The target is an HMA domain-containing protein from Micrococcaceae, possibly one domain of a longer chain: MTTHASPASLAAPADDRQDWQTRVLSVPGLDGAAPIGGGCCAIAADDAVREELESWPGITVENIDSAAEIVTVRLQRGESGRLADAVEAVRDLGFPGAGATTL

The starting binder is a 120-residue nanobody, numbered sequentially along its chain: QVQLQESGGGLVQPGGSLRLSCAASGSISGLLVLGWYRQAPGKQREQVATIYGTSYTEYADSVKGRFTISRDNAKNTVYLQMNSLKPEDTAVYYCNAERFGSGDEVETSWGQGTQVTVSS

Predicted starting complex, target first:
């Protein structure tokens, strides 16, 4: 398990006072995806995506719907750039078509 | 772009019930986020209920336990069942849908709104 060292002090001002917002990631290829990782220690694709996203401060995975190929997250308001970086990491994990809502 | 049409609004007494419907004029295949928002006079539009994908739902605290969102994909329709209505639920209710377009574009559709008034 790898933890990113994202500094919380770069978060938007008044984060604790702002609503958390729900965002949706589309992860094409998640439905029926093979386990991720090598050798004896591969993990389910859903778990790999969750671990990657939750390694980013201010991002919590609320739900993974593999059949719809979406992941629902909670994001501190003002962290859209952090979500974009996390999505890029999901693409690198093996889901190059991954994207997130911008609204 | 999917066009959305709300119906089912009206005048109702406190404690009453209404069911709002949101009919989509195009295919709802790929509509991954469907929801209801409301806007009372002088207030910002607020989320009421959202369904993400097939079954994950989210509700505003003020409506939890009273309102239920559902989708019927065969009818291309999203519903909001509103029970135990209160005067503070008075607002114009809007249906919303999002889907992913090409690239990272999100396509958002809004209905025109239906008025719900809770008053004796």

The nanobody's CDR1 and CDR2 loops lie against the target's strands, around T22, V24, E62, D65, I70 and T72. CDR3 reaches the target's S26, loop residues A100 and T101, and helix residue R91. All structures and binding changes described here are a computational model's predictions, not observations. Each candidate edits the binder and is compared with the reference, the best design so far.

## Candidate 1

The edits are Y to I at position 52, G to H at position 53 and D to A at position 104. Y52 packs against target T22, V24 and T72, G53 grazes the target, and D104 forms a salt bridge with its R91. Computed binding goes down, and no reliable pose emerges. Lost packing, crowding or the broken bridge could each be responsible.

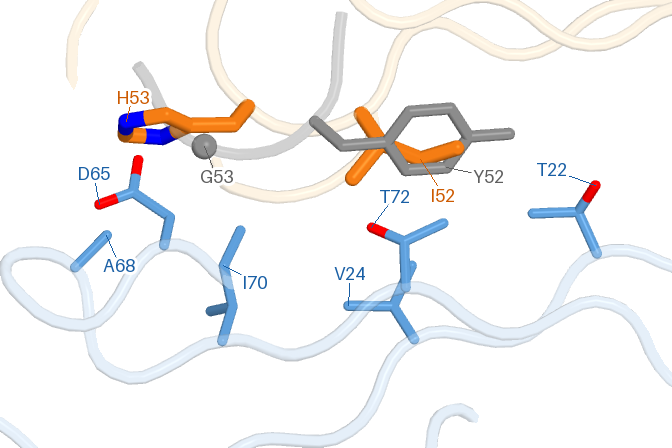
Positions 52 (Y to I) and 53 (G to H) near target V24, D65 and T72, with old side chains gray, new ones orange and target residues blue. Only one of the repeated predictions is pictured each time, with dashes for its possible hydrogen bonds; a bond that most other predictions lack is treated as absent in the text.

## Candidate 2

This candidate changes L to V at position 32, Y to G at position 52 and T to D at position 108. L32 rests on target I70, Y52 covers the strands, and T108 has no steady partner. The calculation disfavors it and cannot place it confidently. Stripping away the ring is a plausible cause, though not isolated.

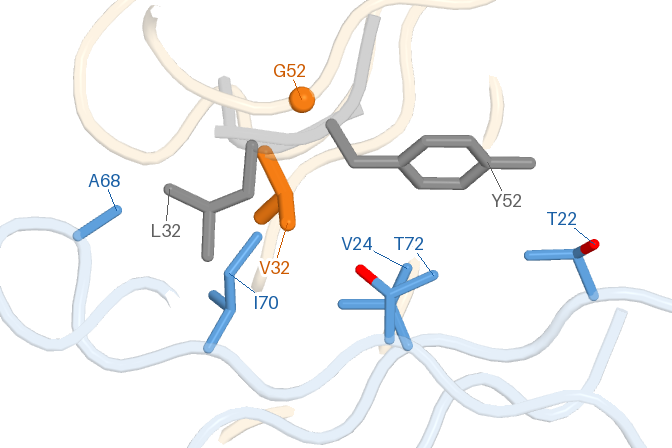
Positions 52 (Y to G) and 32 (L to V), superimposed near target V24, I70 and T72.

## Candidate 3

The edit is V to I at position 106, where valine packs against target T101. Predicted binding is essentially unchanged, and the reference stays. Isoleucine keeps the same contact, so its extra carbon apparently adds little.

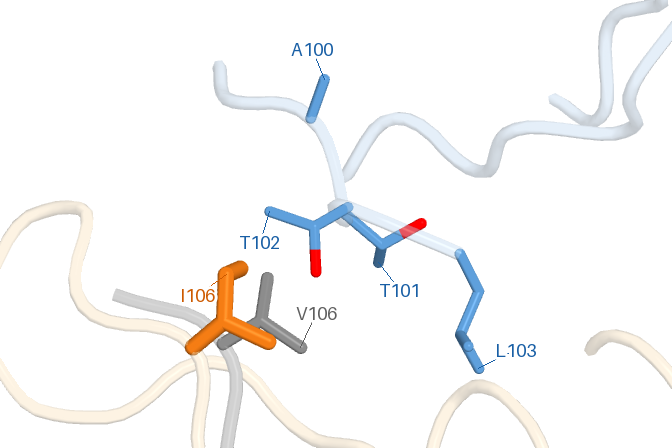
V to I at position 106, beside target T101 and L103.

## Candidate 4

L to R at position 32 accompanies F to W at position 100. L32 touches target I70, while F100 lies on target S26, A100 and T101. Predicted binding is reduced, with no dependable pose. A charge beside isoleucine or a bulkier ring may fit poorly.

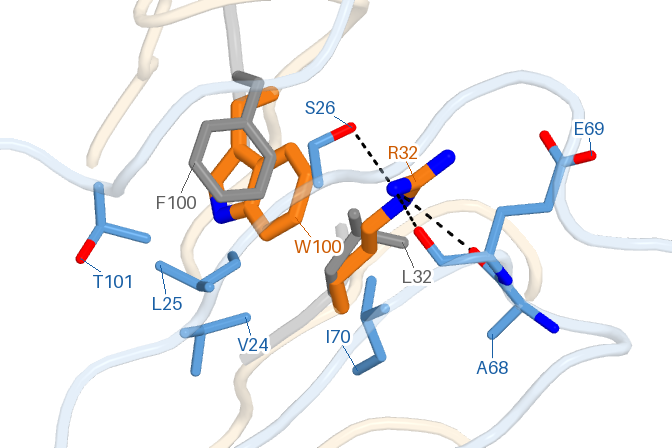
Positions 100 (F to W) and 32 (L to R), near target S26, I70 and T101.

## Candidate 5

The edit is E to Y at position 58. E58 hydrogen-bonds to target T22 and pairs with target R74. Computed binding falls, and the placement becomes uncertain. Tyrosine cannot form the salt bridge, which suggests that the shorter, acidic side chain suits this polar spot.

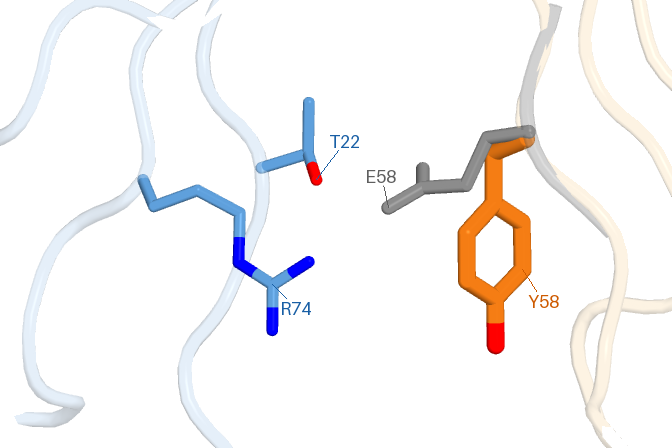
E to Y at position 58, superimposed near target T22 and R74.

## Candidate 6

Here the edits are T to G at position 54 and E to A at position 58. T54 hydrogen-bonds to target D65 through backbone and side chain, and E58 engages target T22 and R74. The pair is disfavored by the calculation and yields no trustworthy pose. Both edits remove polar groups, so either could matter.

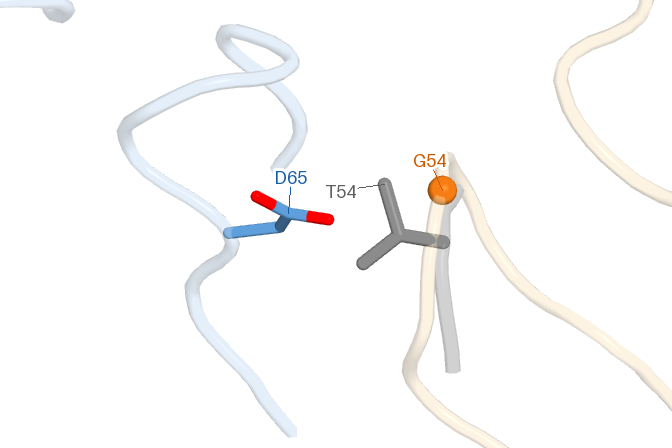
T to G at position 54, beside target D65.

## Candidate 7

Y to I at position 52 now appears alone, replacing the ring over target T22, V24 and T72. Predicted binding is reduced, and docking is unresolved. Hydrophobicity alone seems insufficient, as the patch probably needs tyrosine's broad, flat surface.

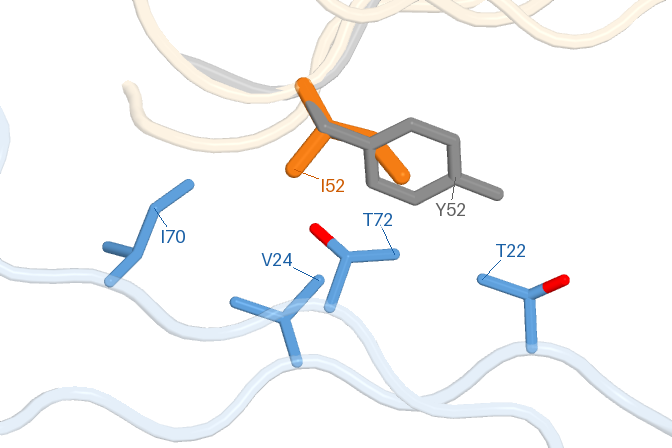
Y to I at position 52, superimposed near target T22, V24 and T72.

## Candidate 8

CDR1 receives L to A at position 32 and V to Y at position 33. The original residues touch target I70 and V24, respectively. Computed binding goes down, without a settled pose. Alanine may give up packing, or tyrosine may crowd the strands.

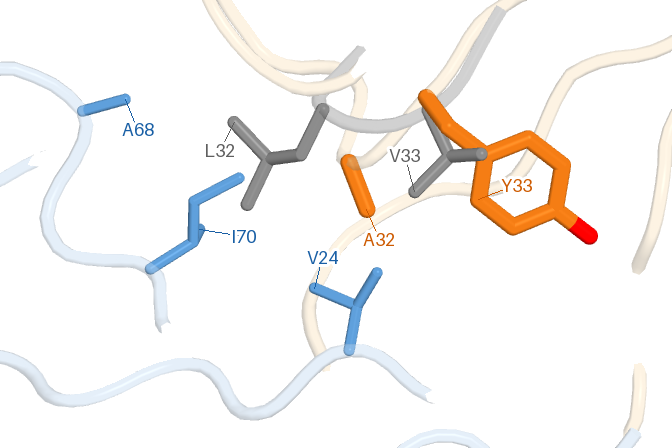
Positions 32 (L to A) and 33 (V to Y), superimposed near target V24 and I70.

## Candidate 9

Y to I at position 52 is combined with F to W at position 100, altering the rings over target V24 and S26. The calculation disfavors the combination and finds no convincing arrangement. The isoleucine edit already lowers predicted binding by itself, so tryptophan's role remains unclear.

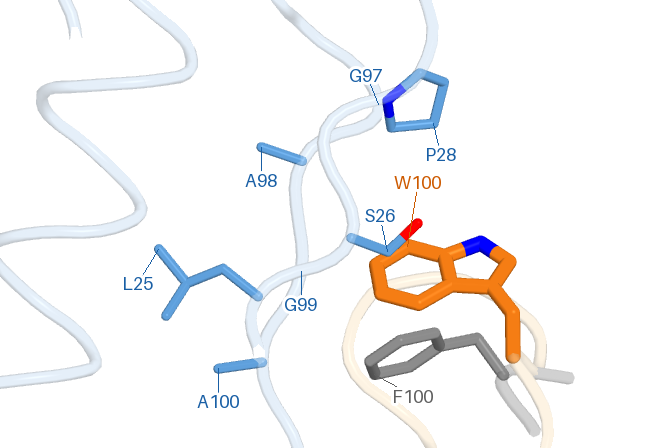
F to W at position 100, superimposed near target S26, P28 and A100.

## Candidate 10

The edits are T to V at position 54 and D to E at position 104, whose original residues bond to target D65 and R91. Predicted binding drops, and the pose is in doubt. Valine keeps threonine's shape but lacks its hydroxyl, a possible cause, although the longer acid may also contribute.

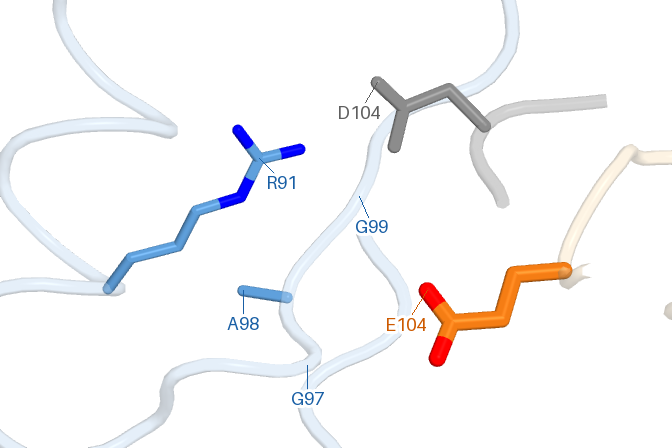
D to E at position 104, superimposed near target R91 and G97.

## Candidate 11

This candidate makes L to S at position 32, E to N at position 98 and G to N at position 103. L32 packs on target I70, E98 brushes target T101 and L103, and G103 has no stable contact. Computed binding goes up sharply, and this becomes the reference.

The pose shifts. S32 still touches target I70, N98 packs against target L103, and N103 makes a backbone-to-backbone hydrogen bond with target G97. The binder's F100 trades target A100 for I70 and L103, while its D104 bonds to the backbone of target A100. Closer seating of CDR3 on the target's loop probably helps, but no single edit can be credited.

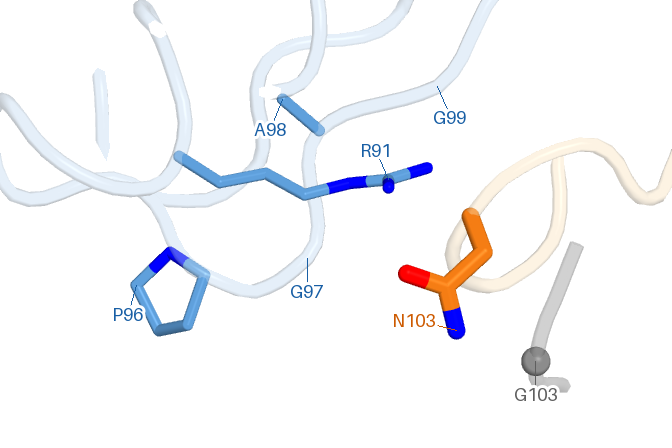
G to N at position 103, with both binders superimposed near target P96 and G97.

## Candidate 12

The edits are S to I at position 102 and D to G at position 104. S102 grazes target G97, and D104 binds target R91 and the A100 backbone. Predicted binding is improved, and both edits are carried forward.

I102 packs against target P28 and G97, G104 only skims the target's loop, and binder V33 loses target V24. New packing or added backbone freedom may outweigh the lost bonds. The salt bridge is evidently dispensable in this setting.

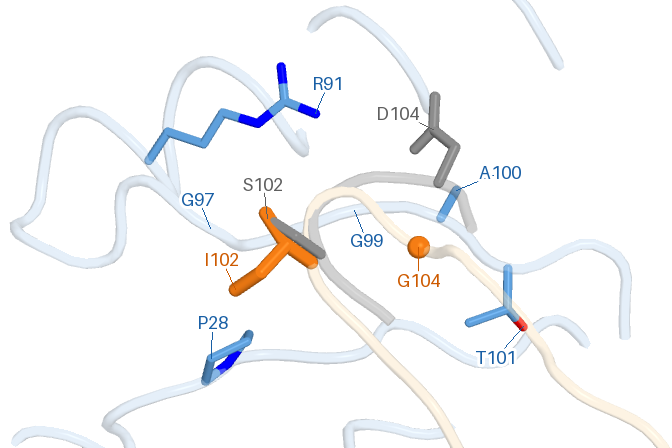
Positions 104 (D to G) and 102 (S to I), near target P28, R91 and G97.

## Candidate 13

T to S at position 54 comes with N to D at position 98. T54 bonds to target D65, and N98 lies against target L103. Computed binding falls steeply, leaving no reliable pose. Serine retains a hydroxyl, so a charge beside leucine may be the problem, though threonine's methyl could also matter.

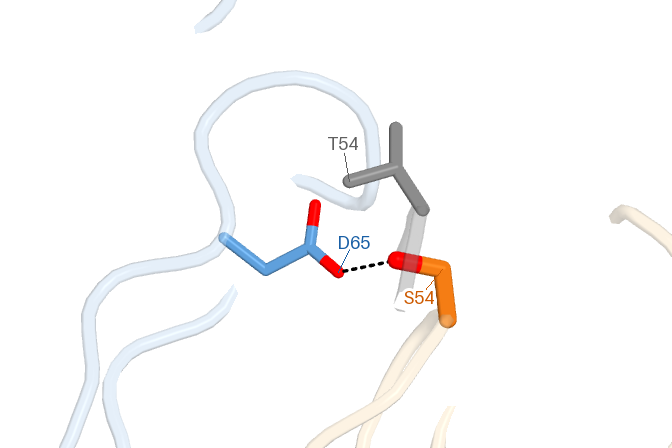
T to S at position 54, next to target D65.

## Candidate 14

CDR2 receives G to K at position 53, T to Y at position 54 and Y to P at position 56. G53 sits close to the target, T54 bonds to its D65, and Y56 bonds to its E62 while packing on N63 and T72. The calculation strongly disfavors this candidate and cannot dock it with confidence. Added bulk, lost hydrogen bonds and proline's rigidity may all disrupt the loop.

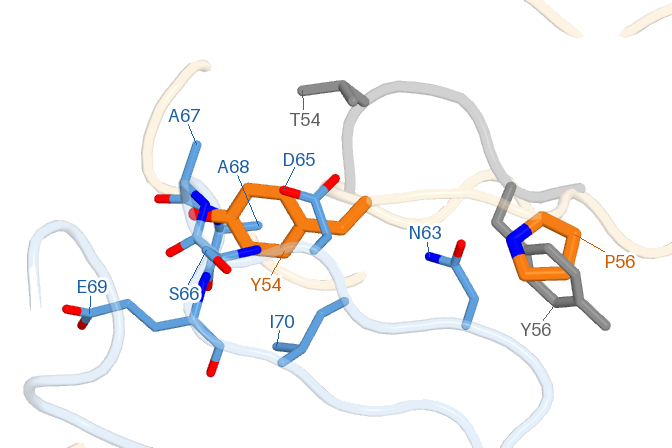
Positions 54 (T to Y) and 56 (Y to P), superimposed near target N63 and D65.

## Candidate 15

The edit is I to H at position 102, where isoleucine contacts target P28 and G97. Predicted binding stays about level, so isoleucine is retained. Histidine touches the same pair, suggesting that covering this surface matters more than being aliphatic.

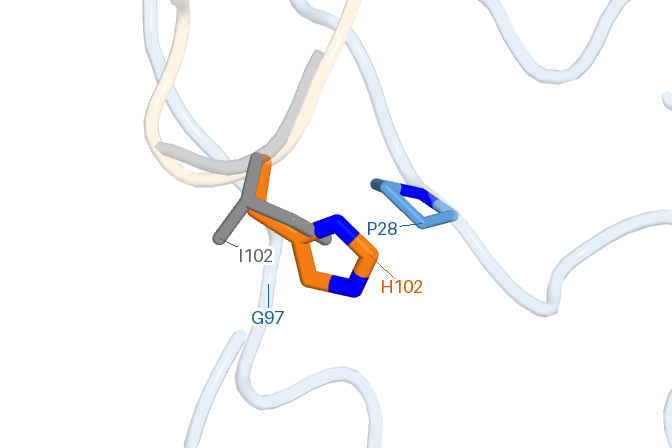
I to H at position 102, beside target P28 and G97.

## Candidate 16

The edits are V to F at position 33 and G to F at position 104. V33 now rests on target L103, and G104 skims the target's loop from G97 to T102. Predicted binding is greatly reduced, with no credible placement. One or both sites probably lack room for a ring.

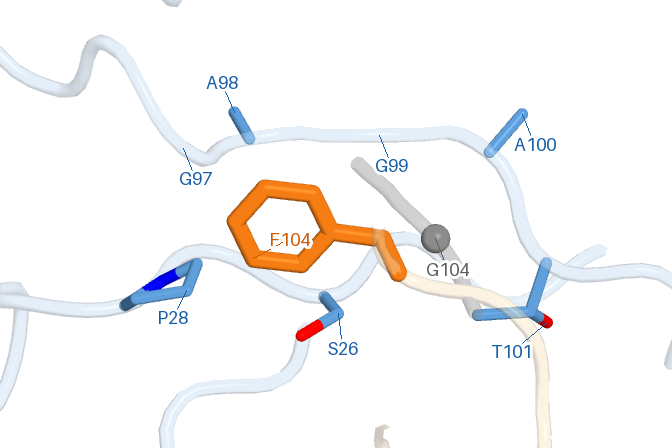
G to F at position 104, superimposed near target G97, G99 and A100.

## Candidate 17

Y to N at position 52 replaces the ring that now packs on target T22 and V24. Computed binding goes down heavily, and no clear pose remains. As with isoleucine, a smaller side chain probably leaves this patch poorly covered.

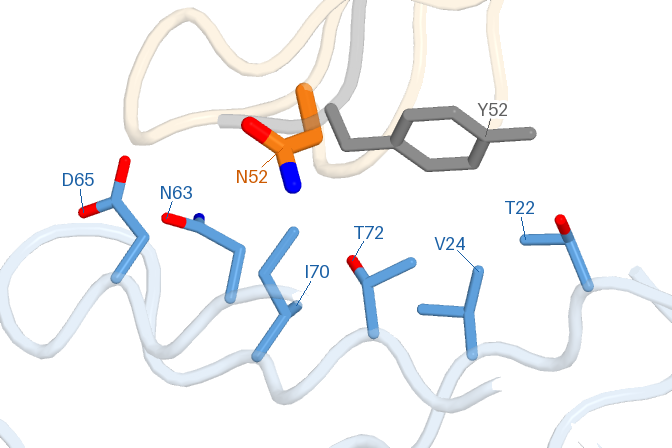
Y to N at position 52, superimposed near target T22 and V24.

## Candidate 18

The edit is F to L at position 100, where phenylalanine touches target V24, S26, I70, T101 and L103. The calculation favors it, making it the reference. Leucine keeps only target S26 and T101. Meanwhile, binder V106 gains target L103, and binder I102 loses target G97. The contacts alone do not explain the gain, though a smaller residue may let CDR3 settle more comfortably.

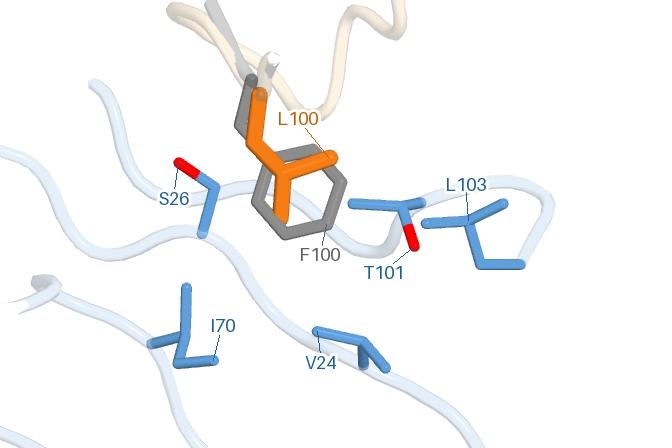
F to L at position 100, among target V24, S26, I70, T101 and L103.

## The resulting design

Candidate 18, which also carries the edits of candidates 11 and 12, is the best overall, with a confidently modelled interface and predicted binding far above the start: QVQLQESGGGLVQPGGSLRLSCAASGSISGLSVLGWYRQAPGKQREQVATIYGTSYTEYADSVKGRFTISRDNAKNTVYLQMNSLKPEDTAVYYCNANRLGINGEVETSWGQGTQVTVSS

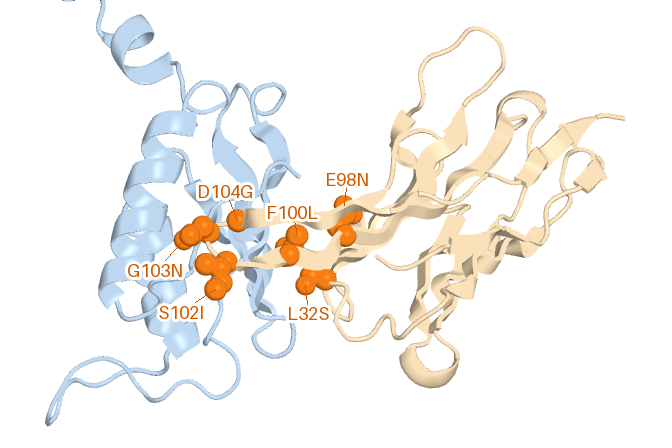
The final complex, with the target pale blue, the binder pale orange and side chains that differ from the start as orange spheres.

On the target's strands, the predictions favor keeping CDR2 intact: Y52 for broad packing on target T22 and V24, T54 for hydrogen bonds to target D65, Y56 against target E62, N63 and T72, and acidic E58 at target T22. Single edits support this at positions 52 and 58, while the evidence for 54 and 56 comes from combinations.

Along the target's loops, they favor uncharged packing and backbone hydrogen bonds. Binder V33, N98 and V106 meet target L103, and binder L100 lies on target S26 and T101, where leucine is preferred to phenylalanine. The backbones of binder G101 and N103 bond to target S26 and G97, respectively. Position 102 accepts isoleucine or histidine against target P28, and a salt bridge to target R91 is unnecessary.

The predictions argue against smaller residues at binder position 52 and tyrosine at 58. Less certainly, since these edits never appear alone, they discourage bulky residues at 33, 53 and 104, tryptophan at 100 and an acid at 98.